# Reading a minibinder interface against a fungal OGFr domain protein

The target is an opioid growth factor receptor (OGFr) conserved domain-containing protein from Aspergillaceae.

Target sequence: MNKEDVSFEIFPPDFVLEPYHVFRKNALANRNRTESQEVDHDMDILYQFWSHFLVRNFNAQMYNEFRSLALDDDFSTRNASTGLHRLIQFYGASLSRNSVMPDQVVRDLVDLIRDEATTRAEHVAFYLLRSAWRSGSLDPRNREKIDSVLDAHMTAELEK

Starting 87-residue minibinder: MRRGGGRLFIFRGPFLEEIFGRDEDDEDEDDEIIEIKREIEEIIAEQPDVDEDDEKEIKKLKKKLKTLLAKYFRAKEERERRRRRRR

Structure prediction before any mutation:
Amino acid sequence: MNKEDVSFEIFPPDFVLEPYHVFRKNALANRNRTESQEVDHDMDILYQFWSHFLVRNFNAQMYNEFRSLALDDDFSTRNASTGLHRLIQFYGASLSRNSVMPDQVVRDLVDLIRDEATTRAEHVAFYLLRSAWRSGSLDPRNREKIDSVLDAHMTAELEK
Amino acid sequence: MRRGGGRLFIFRGPFLEEIFGRDEDDEDEDDEIIEIKREIEEIIAEQPDVDEDDEKEIKKLKKKLKTLLAKYFRAKEERERRRRRRR
């Protein structure tokens, strides 16, 4: 009985399955043409996909674009800060894995934390890292990589 | 016209996080559920030879993916049903 109802939920009316390049091209084209929107629906779908897919399917070019667009949206305040929240979600998922994070991702996470400390009221990325750091859940290989990028001040803050 | 870059599918759906977001979901997860997740991920992530302009092949892959997603959900429901009966 309940299986039929749940099956319909799997395929909502706006279910879309497209080649990545086609969807990406269209989403970016619409992003450049929008001037006063609260949330860019297609960009949020793309950010959501990136935030989950890249965790186990890392691609540097795709990641670089994800990060660049997310930070640009947040800086411009033109769209809601959906991109930055998705990027931070990606870092959180990456930190919780028992696999080695790319060096680039480690450096970029620490750079975001430094930026939070000087330019932002909310320190979401910092508390995300601190939680993993203090709980002992962080893969030792990732802990070592992160430690190698931290300065003494940041290390002290994580230990508090 | 432009080809070669898009080797994977993006999809909009409520199970994106469940399929991609965790390494090890459950200690006692059924082999069937694990295999269905692998097949879904393979279609989305590992389709380097699919021509994005080949409408027939894309439609075939979409149908297969929808079938796998429905199977995934049914398998998870059946597992929950079995867990309840053990009590």
């Amino acid at each position: 009985m309940n299986k039929e109802d749940v099956s319909f939920e799997i395929f909502p009316p706006d279910f879309v399955l497209e080649p990545y390049h086609v969807f990406r091209k269209n989403a970016l084209a619409n992003r450049n043409r929008t001037e006063s929107q609260e949330v860019d629906h297609d960009m949020d779908i793309l950010y959501q996909f990136w935030s989950h897919f890249l965790v186990r399917n890392f691609n540097a070019q795709m990641y670089n674009e994800f990060r660049s667009l997310a930070l640009d949206d947040d800086f411009s305040t033109r769209n809601a800060s959906t991109g930055l929240h998705r990027l931070i979600q990606f870092y959180g998922a990456s930190l919780s894995r028992n696999s080695v994070m790319p060096d680039q991702v480690v450096r970029d996470l620490v750079d975001l934390i430094r930026d939070e400390a000087t330019t932002r009221a909310e320190h979401v990325a910092f508390y995300l890292l601190r939680s993993a750091w203090r709980s002992g859940s962080l893969d030792p290989r990732n802990r070592e990589k992160i430690d190698s990028v931290l300065d003494a001040h940041m290390t002290a803050e994580l230990e508090k | 016209m432009r080809r070669g870059g898009g080797r994977l599918f993006i999809f909009r759906g409520p199970f994106l996080e469940e399929i991609f977001g965790r390494d090890e979901d459950d200690e006692d997860e059924d082999d069937e559920i694990i295999e269905i997740k692998r097949e879904i991920e393979e279609i989305i992530a590992e389709q380097p030879d699919v021509d994005e302009d080949d409408e027939k092949e894309i439609k075939k892959l979409k149908k297969k993916l929808k079938t796998l997603l429905a199977k995934y959900f049914r398998a998870k429901e059946e597992r929950e049903r079995r867990r309840r009966r053990r009590r």

The site includes a target strand running from V16 to P19, a preceding loop bearing I10, F11 and F15, and a helical surface bearing Y20, F23, I45, F49, H52, F53 and R56. The binder lays its own short strand along the target's and sets helices against the surrounding surface.

All structures and binding effects here are computed, and none has been checked by experiment. Every replacement is made in the binder, and each mutant is compared with the template, the best design up to that point.

## Mutant 1

What is the effect of I to K at position 10, F to D at position 20 and E to R at position 52?

Prediction: The combination is predicted to be deleterious, and the template stays. Binder I10 lies among target Y20, F23, I45, L46 and F49, binder F20 against target H52 and F53, and binder E52 against target H21. The mutant cannot be placed reliably, so its contacts are unknown. Putting charges on largely nonpolar surfaces is a plausible cause.

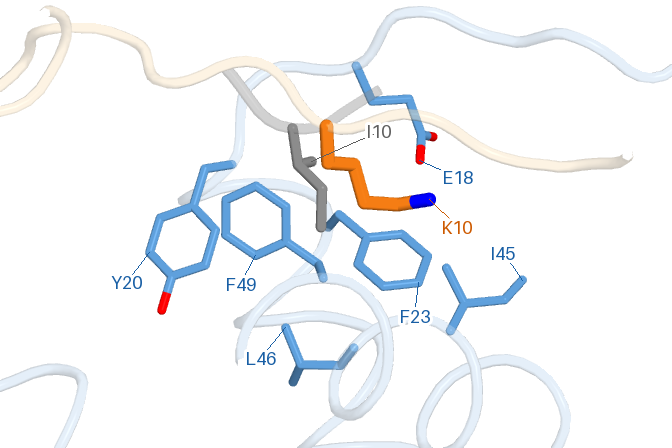
I to K at position 10 near target Y20, F23, I45 and F49, with the old side chain gray, the new one orange and target residues blue. Here and below, any dashes link polar atoms that lie close in one sampled model; the text goes by what most predictions agree on, which may be fewer bonds.

## Mutant 2

How does the binder respond to G to L at position 5, F to W at position 9 and L to Q at position 16?

Prediction: This set is predicted to be beneficial and becomes the template. Where glycine had no lasting contact, binder L5 touches target N59 and forms a backbone hydrogen bond to H21. Binder W9 keeps target L17, E18 and P19 under a larger ring, while binder Q16 trades target Q48, F49 and H52 for I45. The pose shifts, and binder R12 gains a salt bridge to target E18. No single replacement can be credited.

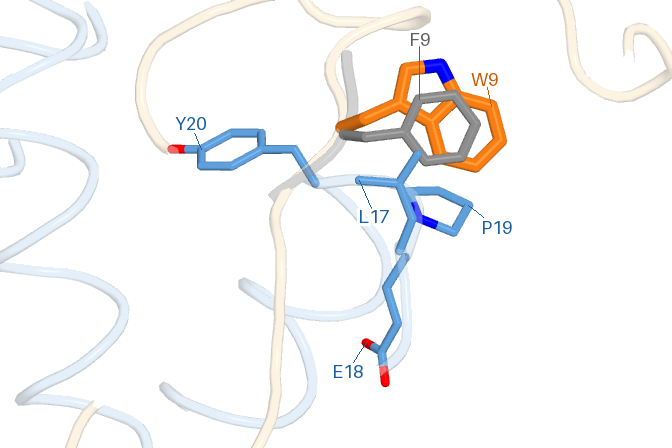
F to W at position 9, beside target L17, E18, P19 and Y20.

## Mutant 3

What follows from L to T at position 5, R to E at position 22, A to K at position 45 and K to R at position 62?

Prediction: A deleterious effect is predicted, so none is kept. Binder T5 trades target H21 and N59 for M62, and binder R62 moves from target F15 to L17. Binder E22 gains a salt bridge to target R97, and binder K45 leaves target H52 for F53 and a hydrogen bond to N57. The pose moves too, and the new polar bonds apparently fail to compensate.

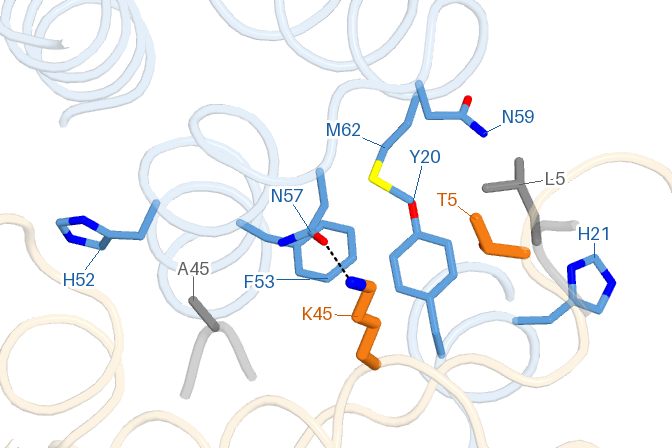
L to T at position 5 and A to K at position 45, with target H21, H52, F53, N57 and M62.

## Mutant 4

What does K to R at position 62 do alone?

Prediction: It is predicted to be deleterious and is dropped. Binder K62 rests on target F15, whereas arginine only grazes target L17 and P19 in a shifted pose. The charge is unchanged, so the broader side chain may fit less well.

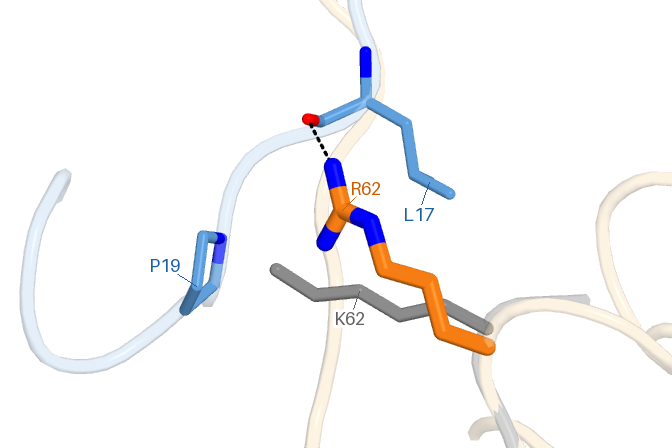
K to R at position 62 near target L17 and P19, with the old binder overlaid on the new pose.

## Mutant 5

How do G to N at position 21, I to A at position 58 and F to Y at position 73 affect the design?

Prediction: Together they are predicted to be deleterious, leaving the template in place. Binder position 21 has no stable contact with either residue. Shortening binder I58 removes its contact with target L17, and the ring at binder position 73 moves from target P13 to I10 as the pose shifts. Their contributions cannot be separated.

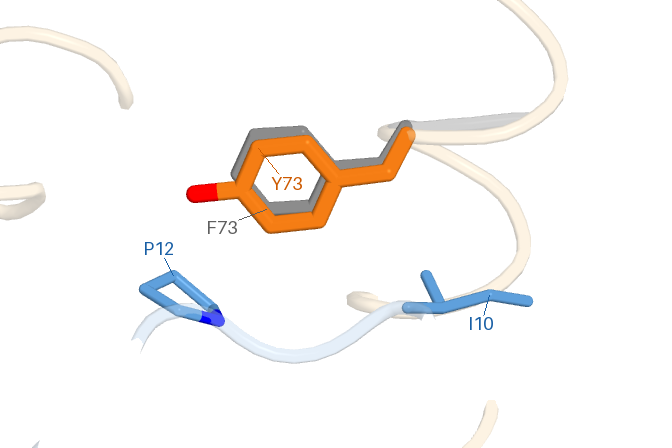
F to Y at position 73 near target I10 and P12, with the old binder overlaid on the new pose.

## Mutant 6

What happens with P to M at position 48?

Prediction: The replacement is predicted to be beneficial and is carried forward. This proline in the binder's third helix makes no lasting target contact, but methionine reaches target F53 and N59, and the pose adjusts. A flexible nonpolar side chain probably suits the aromatic surface of F53, and removing proline may also steady the helix.

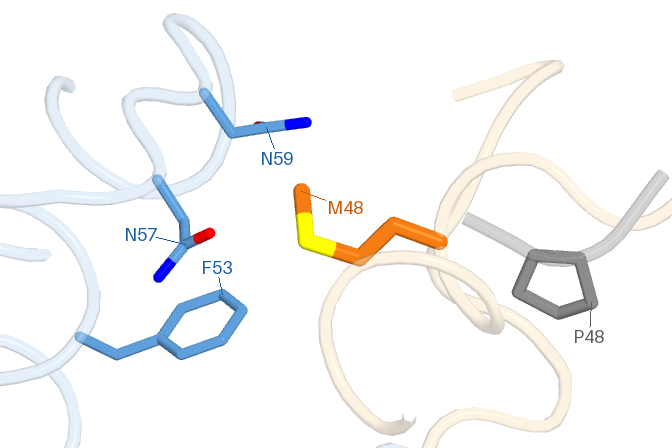
P to M at position 48, with target F53, N57 and N59.

## Mutant 7

What comes of E to K at position 17, F to Q at position 20, E to Y at position 41 and R to M at position 81?

Prediction: The mutant is set aside, as the predicted effect is strongly deleterious. Binder E17 loses a hydrogen bond to target H52 and a salt bridge to R86. Binder Q20 gives up target F49, H52, F53 and R56. Binder Y41 touches target H52 but lacks glutamate's bonds to R56 and N57. Position 81 stays off the interface. The pose shifts, and losing both charge pairing and nonpolar packing probably explains the decline.

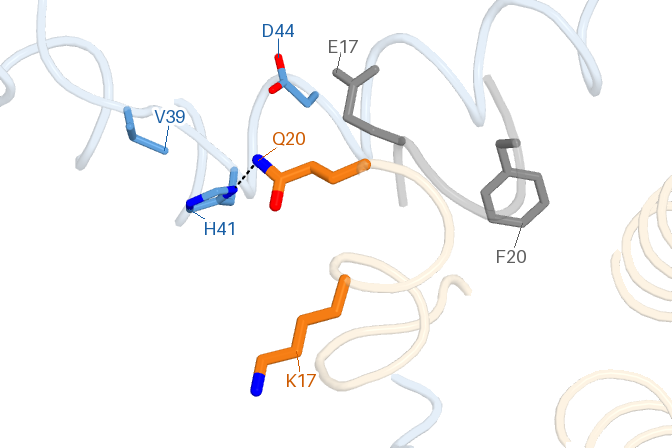
F to Q at position 20 and E to K at position 17, with target V39, H41 and D44 and the old binder overlaid on the new pose.

## Mutant 8

What is the effect of K to L at position 66?

Prediction: It is predicted to be deleterious, so lysine stays. Binder K66 only brushes target F11 and L17, whereas leucine packs against both. This seemingly good nonpolar match does not explain the outcome.

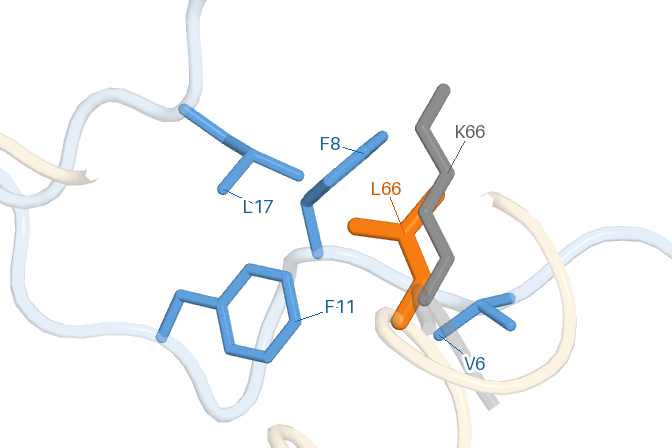
K to L at position 66, with target V6, F8, F11 and L17.

## Mutant 9

How does F to V at position 11, in the binder's strand, fare?

Prediction: The change is predicted to be deleterious and is not kept. Binder F11 spans target F15 and L17, but valine reaches only F15. Binder F73 also loses target I10, suggesting that the large ring supports neighboring packing.

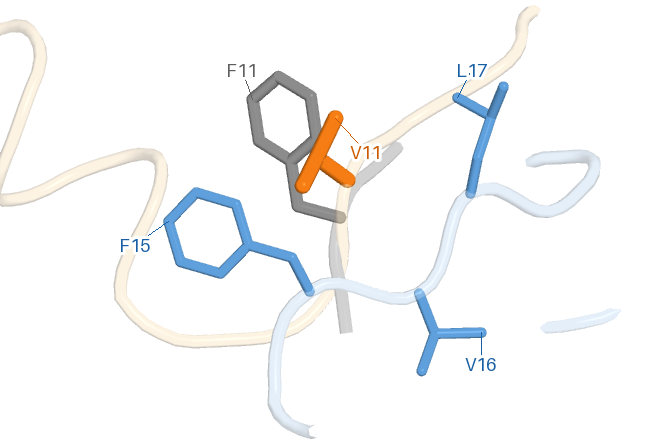
F to V at position 11, beside target F15, V16 and L17.

## Mutant 10

What results from F to M at position 11, R to Y at position 12, R to H at position 22 and E to Q at position 41?

Prediction: These are predicted to be strongly deleterious together, and the template stands. Binder M11 loses target L17, and binder H22 leaves target R56. Binder Y12 keeps the backbone bond to target V16 but replaces salt bridges to E18 and D42 with a hydrogen bond to E18. Binder Q41 likewise keeps only a hydrogen bond to target R56. Lost charge pairing is a likely contributor.

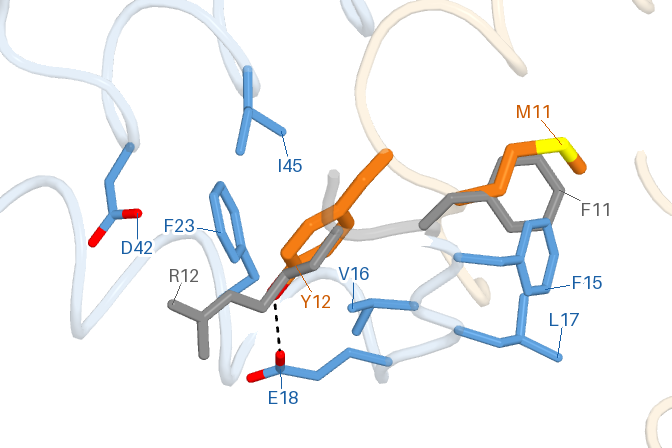
R to Y at position 12 and F to M at position 11, with target F15, V16, L17, E18 and D42.

## Mutant 11

What does I to M at position 44 do?

Prediction: A beneficial effect is predicted, and this mutant becomes the template. Both side chains lie against target F53. Elsewhere, binder L5 gains target Y20 and binder A45 loses target F53. Unbranched methionine may settle better against the ring, though the contacts give no clear reason.

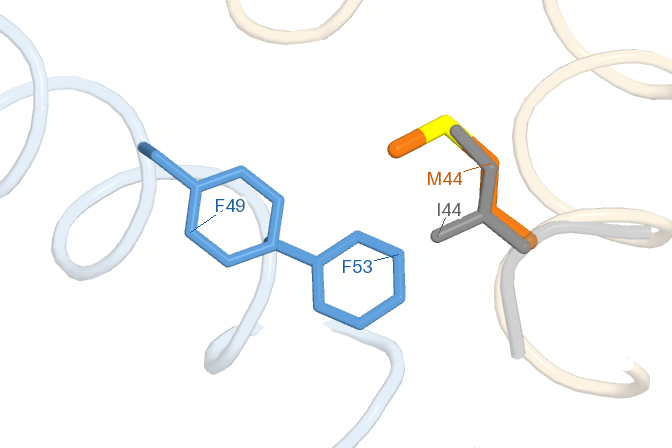
I to M at position 44, with target F49 and F53.

## Mutant 12

What follows from G to N at positions 6 and 21, F to L at position 20 and I to A at position 58?

Prediction: The group is predicted to be beneficial and forms the new template. Binder L20 lets go of target F53 but retains F49, H52 and a backbone bond to R56. Binder N21 rests on target H52, which glycine only skimmed, and binder N6 grazes target H21. Position 58 is off the interface before and after. The replacements at 21 and 58 also appear in mutant 5, so their value may depend on context.

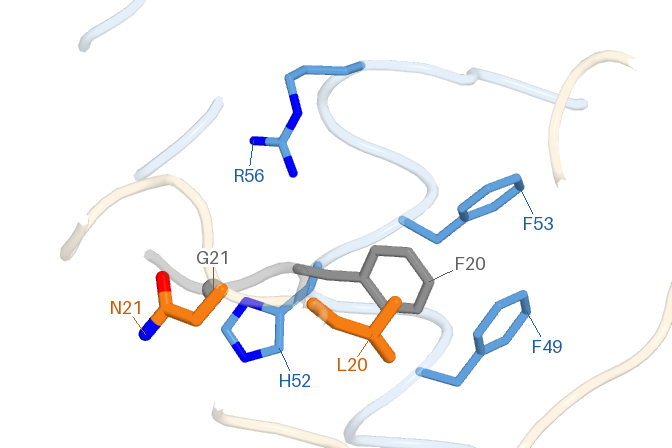
F to L at position 20 and G to N at position 21, with target F49, H52, F53 and R56.

## Mutant 13

How do N to Y at position 6, Q to N at position 16, E to M at position 41 and M to Y at position 48 perform?

Prediction: The set is predicted to be deleterious and is discarded. Binder Y6 and Y48 add hydrogen bonds to target H21 and N59, respectively. However, the shorter binder N16 loses its bond to the target I45 backbone, binder M41 loses target R56 and N57, and binder M44 leaves target F53. These losses appear to outweigh the gains.

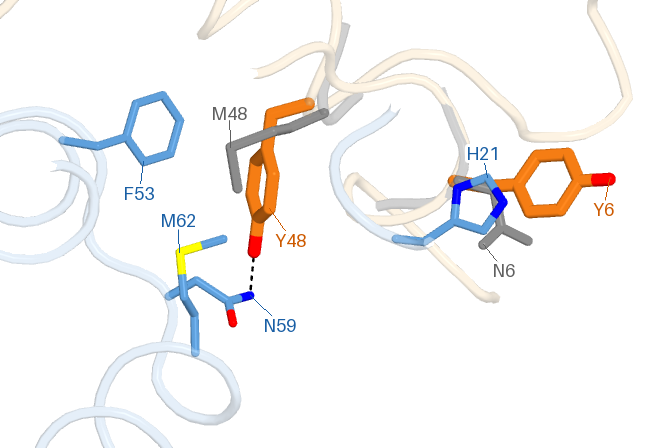
M to Y at position 48 and N to Y at position 6, with target H21, F53, N59 and M62.

## Mutant 14

What happens with R to K at position 83?

Prediction: This is predicted to be neutral, and the template is retained. Neither residue, near the end of the binder's last helix, holds a target contact, and the charge is conserved.

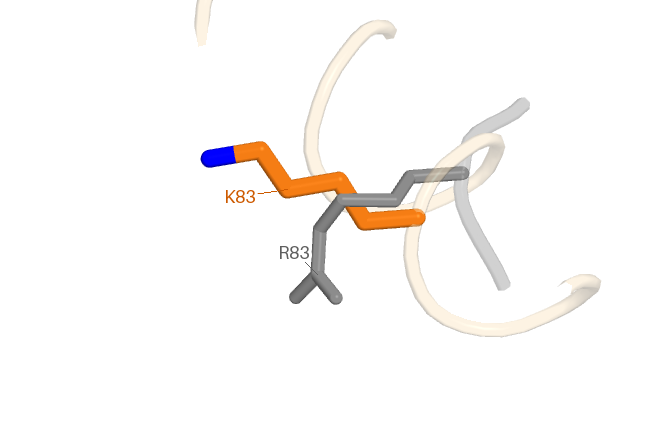
R to K at position 83, with no target residue close enough to show.

## Mutant 15

What is the effect of R to V at position 22?

Prediction: The predicted effect is neutral, so arginine stays. Valine keeps contact with target R56 while removing a nearby like charge. Any relief may be offset elsewhere, since binder F11 loses target L17 and binder Q16 loses its bond to target Q48.

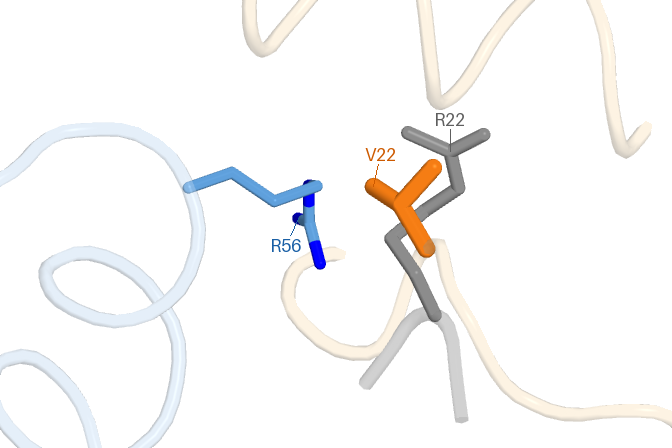
R to V at position 22, beside target R56.

## Mutant 16

How does F to L at position 73 fare?

Prediction: It is predicted to be neutral and is not adopted. Leucine keeps target P12 and F15 but loses target F11, so a smaller nonpolar side chain seems sufficient here.

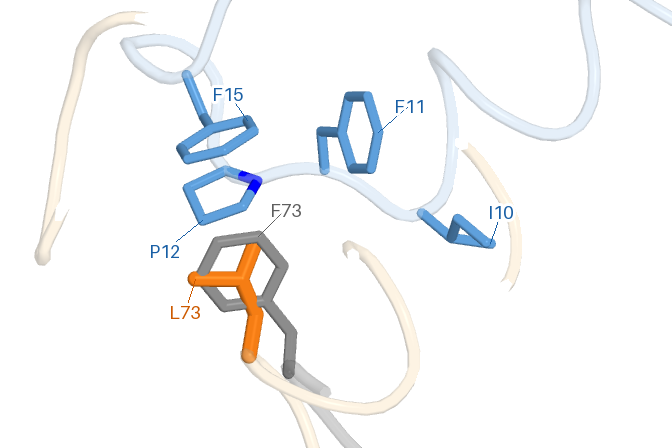
F to L at position 73, with target I10, F11, P12 and F15.

## Mutant 17

What comes of I to V at position 19, K to F at position 59, L to N at position 65 and A to E at position 70?

Prediction: A strongly deleterious result is predicted, and the template is unchanged. Binder V19 loses target F15, binder N65 loses target L17, and position 59 remains out of contact. Binder E70 presses a charge against target I10 and F11, which alanine only brushed. The combination probably spoils the packing over this nonpolar patch.

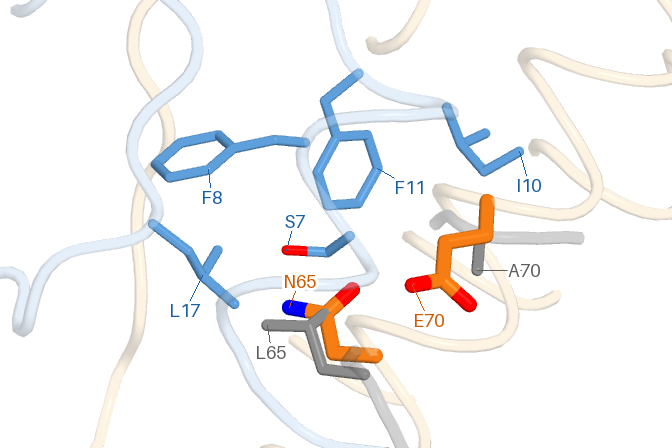
A to E at position 70 and L to N at position 65, with target F8, I10, F11 and L17.

## Mutant 18

What does N to D at position 6 do?

Prediction: The replacement is predicted to be neutral and is not kept. Both residues only skim target H21, which probably leaves the added charge little to act on.

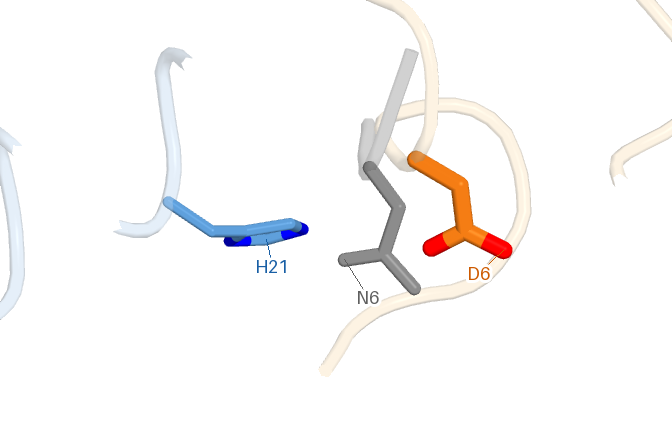
N to D at position 6, near target H21.

## What the target wants from a binder

The best design is mutant 12, which also carries the replacements of mutants 2, 6 and 11. It has a confidently modeled interface and is predicted to be far better than the start.

Final sequence: MRRGLNRLWIFRGPFQEEILNRDEDDEDEDDEIIEIKREIEEIMAEQMDVDEDDEKEAKKLKKKLKTLLAKYFRAKEERERRRRRRR

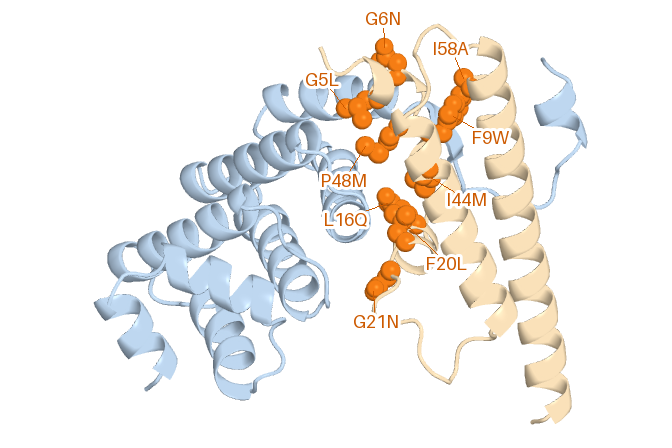
The final complex, with the target pale blue, the binder pale orange and side chains that differ from the start as orange spheres.

The predictions favor a binder strand whose backbone, at positions 8, 10 and 12, pairs with target Y20, E18 and V16. Its side chains complete the fit: nonpolar binder L8 and I10 against target Y20 and F49, aromatic binder W9 and F11 over target L17, and positive binder R12 beside target E18.

On the target's helical surface, they favor flexible nonpolar side chains near F53, with methionine at binder positions 44 and 48 each supported by a single replacement. Binder L20 covers target F49 and H52. Around this patch, binder Q16 bonds to target I45 and Q48, while acidic binder E17 and E41 pair with target R86 and R56. Nonpolar binder I19, L65, L69 and F73 cover the region of target F11, F15 and L17.

The predictions argue against valine at binder position 11, arginine at 62 and leucine at 66. Less directly, because these changes come in groups, they discourage charges at 10, 20 or 70, polar residues at 20 or 65, and removing the charges at 12, 17 or 41. Binder positions 6, 22, 73 and 83 each tolerate at least one alternative, and an added contact does not by itself ensure better predicted binding.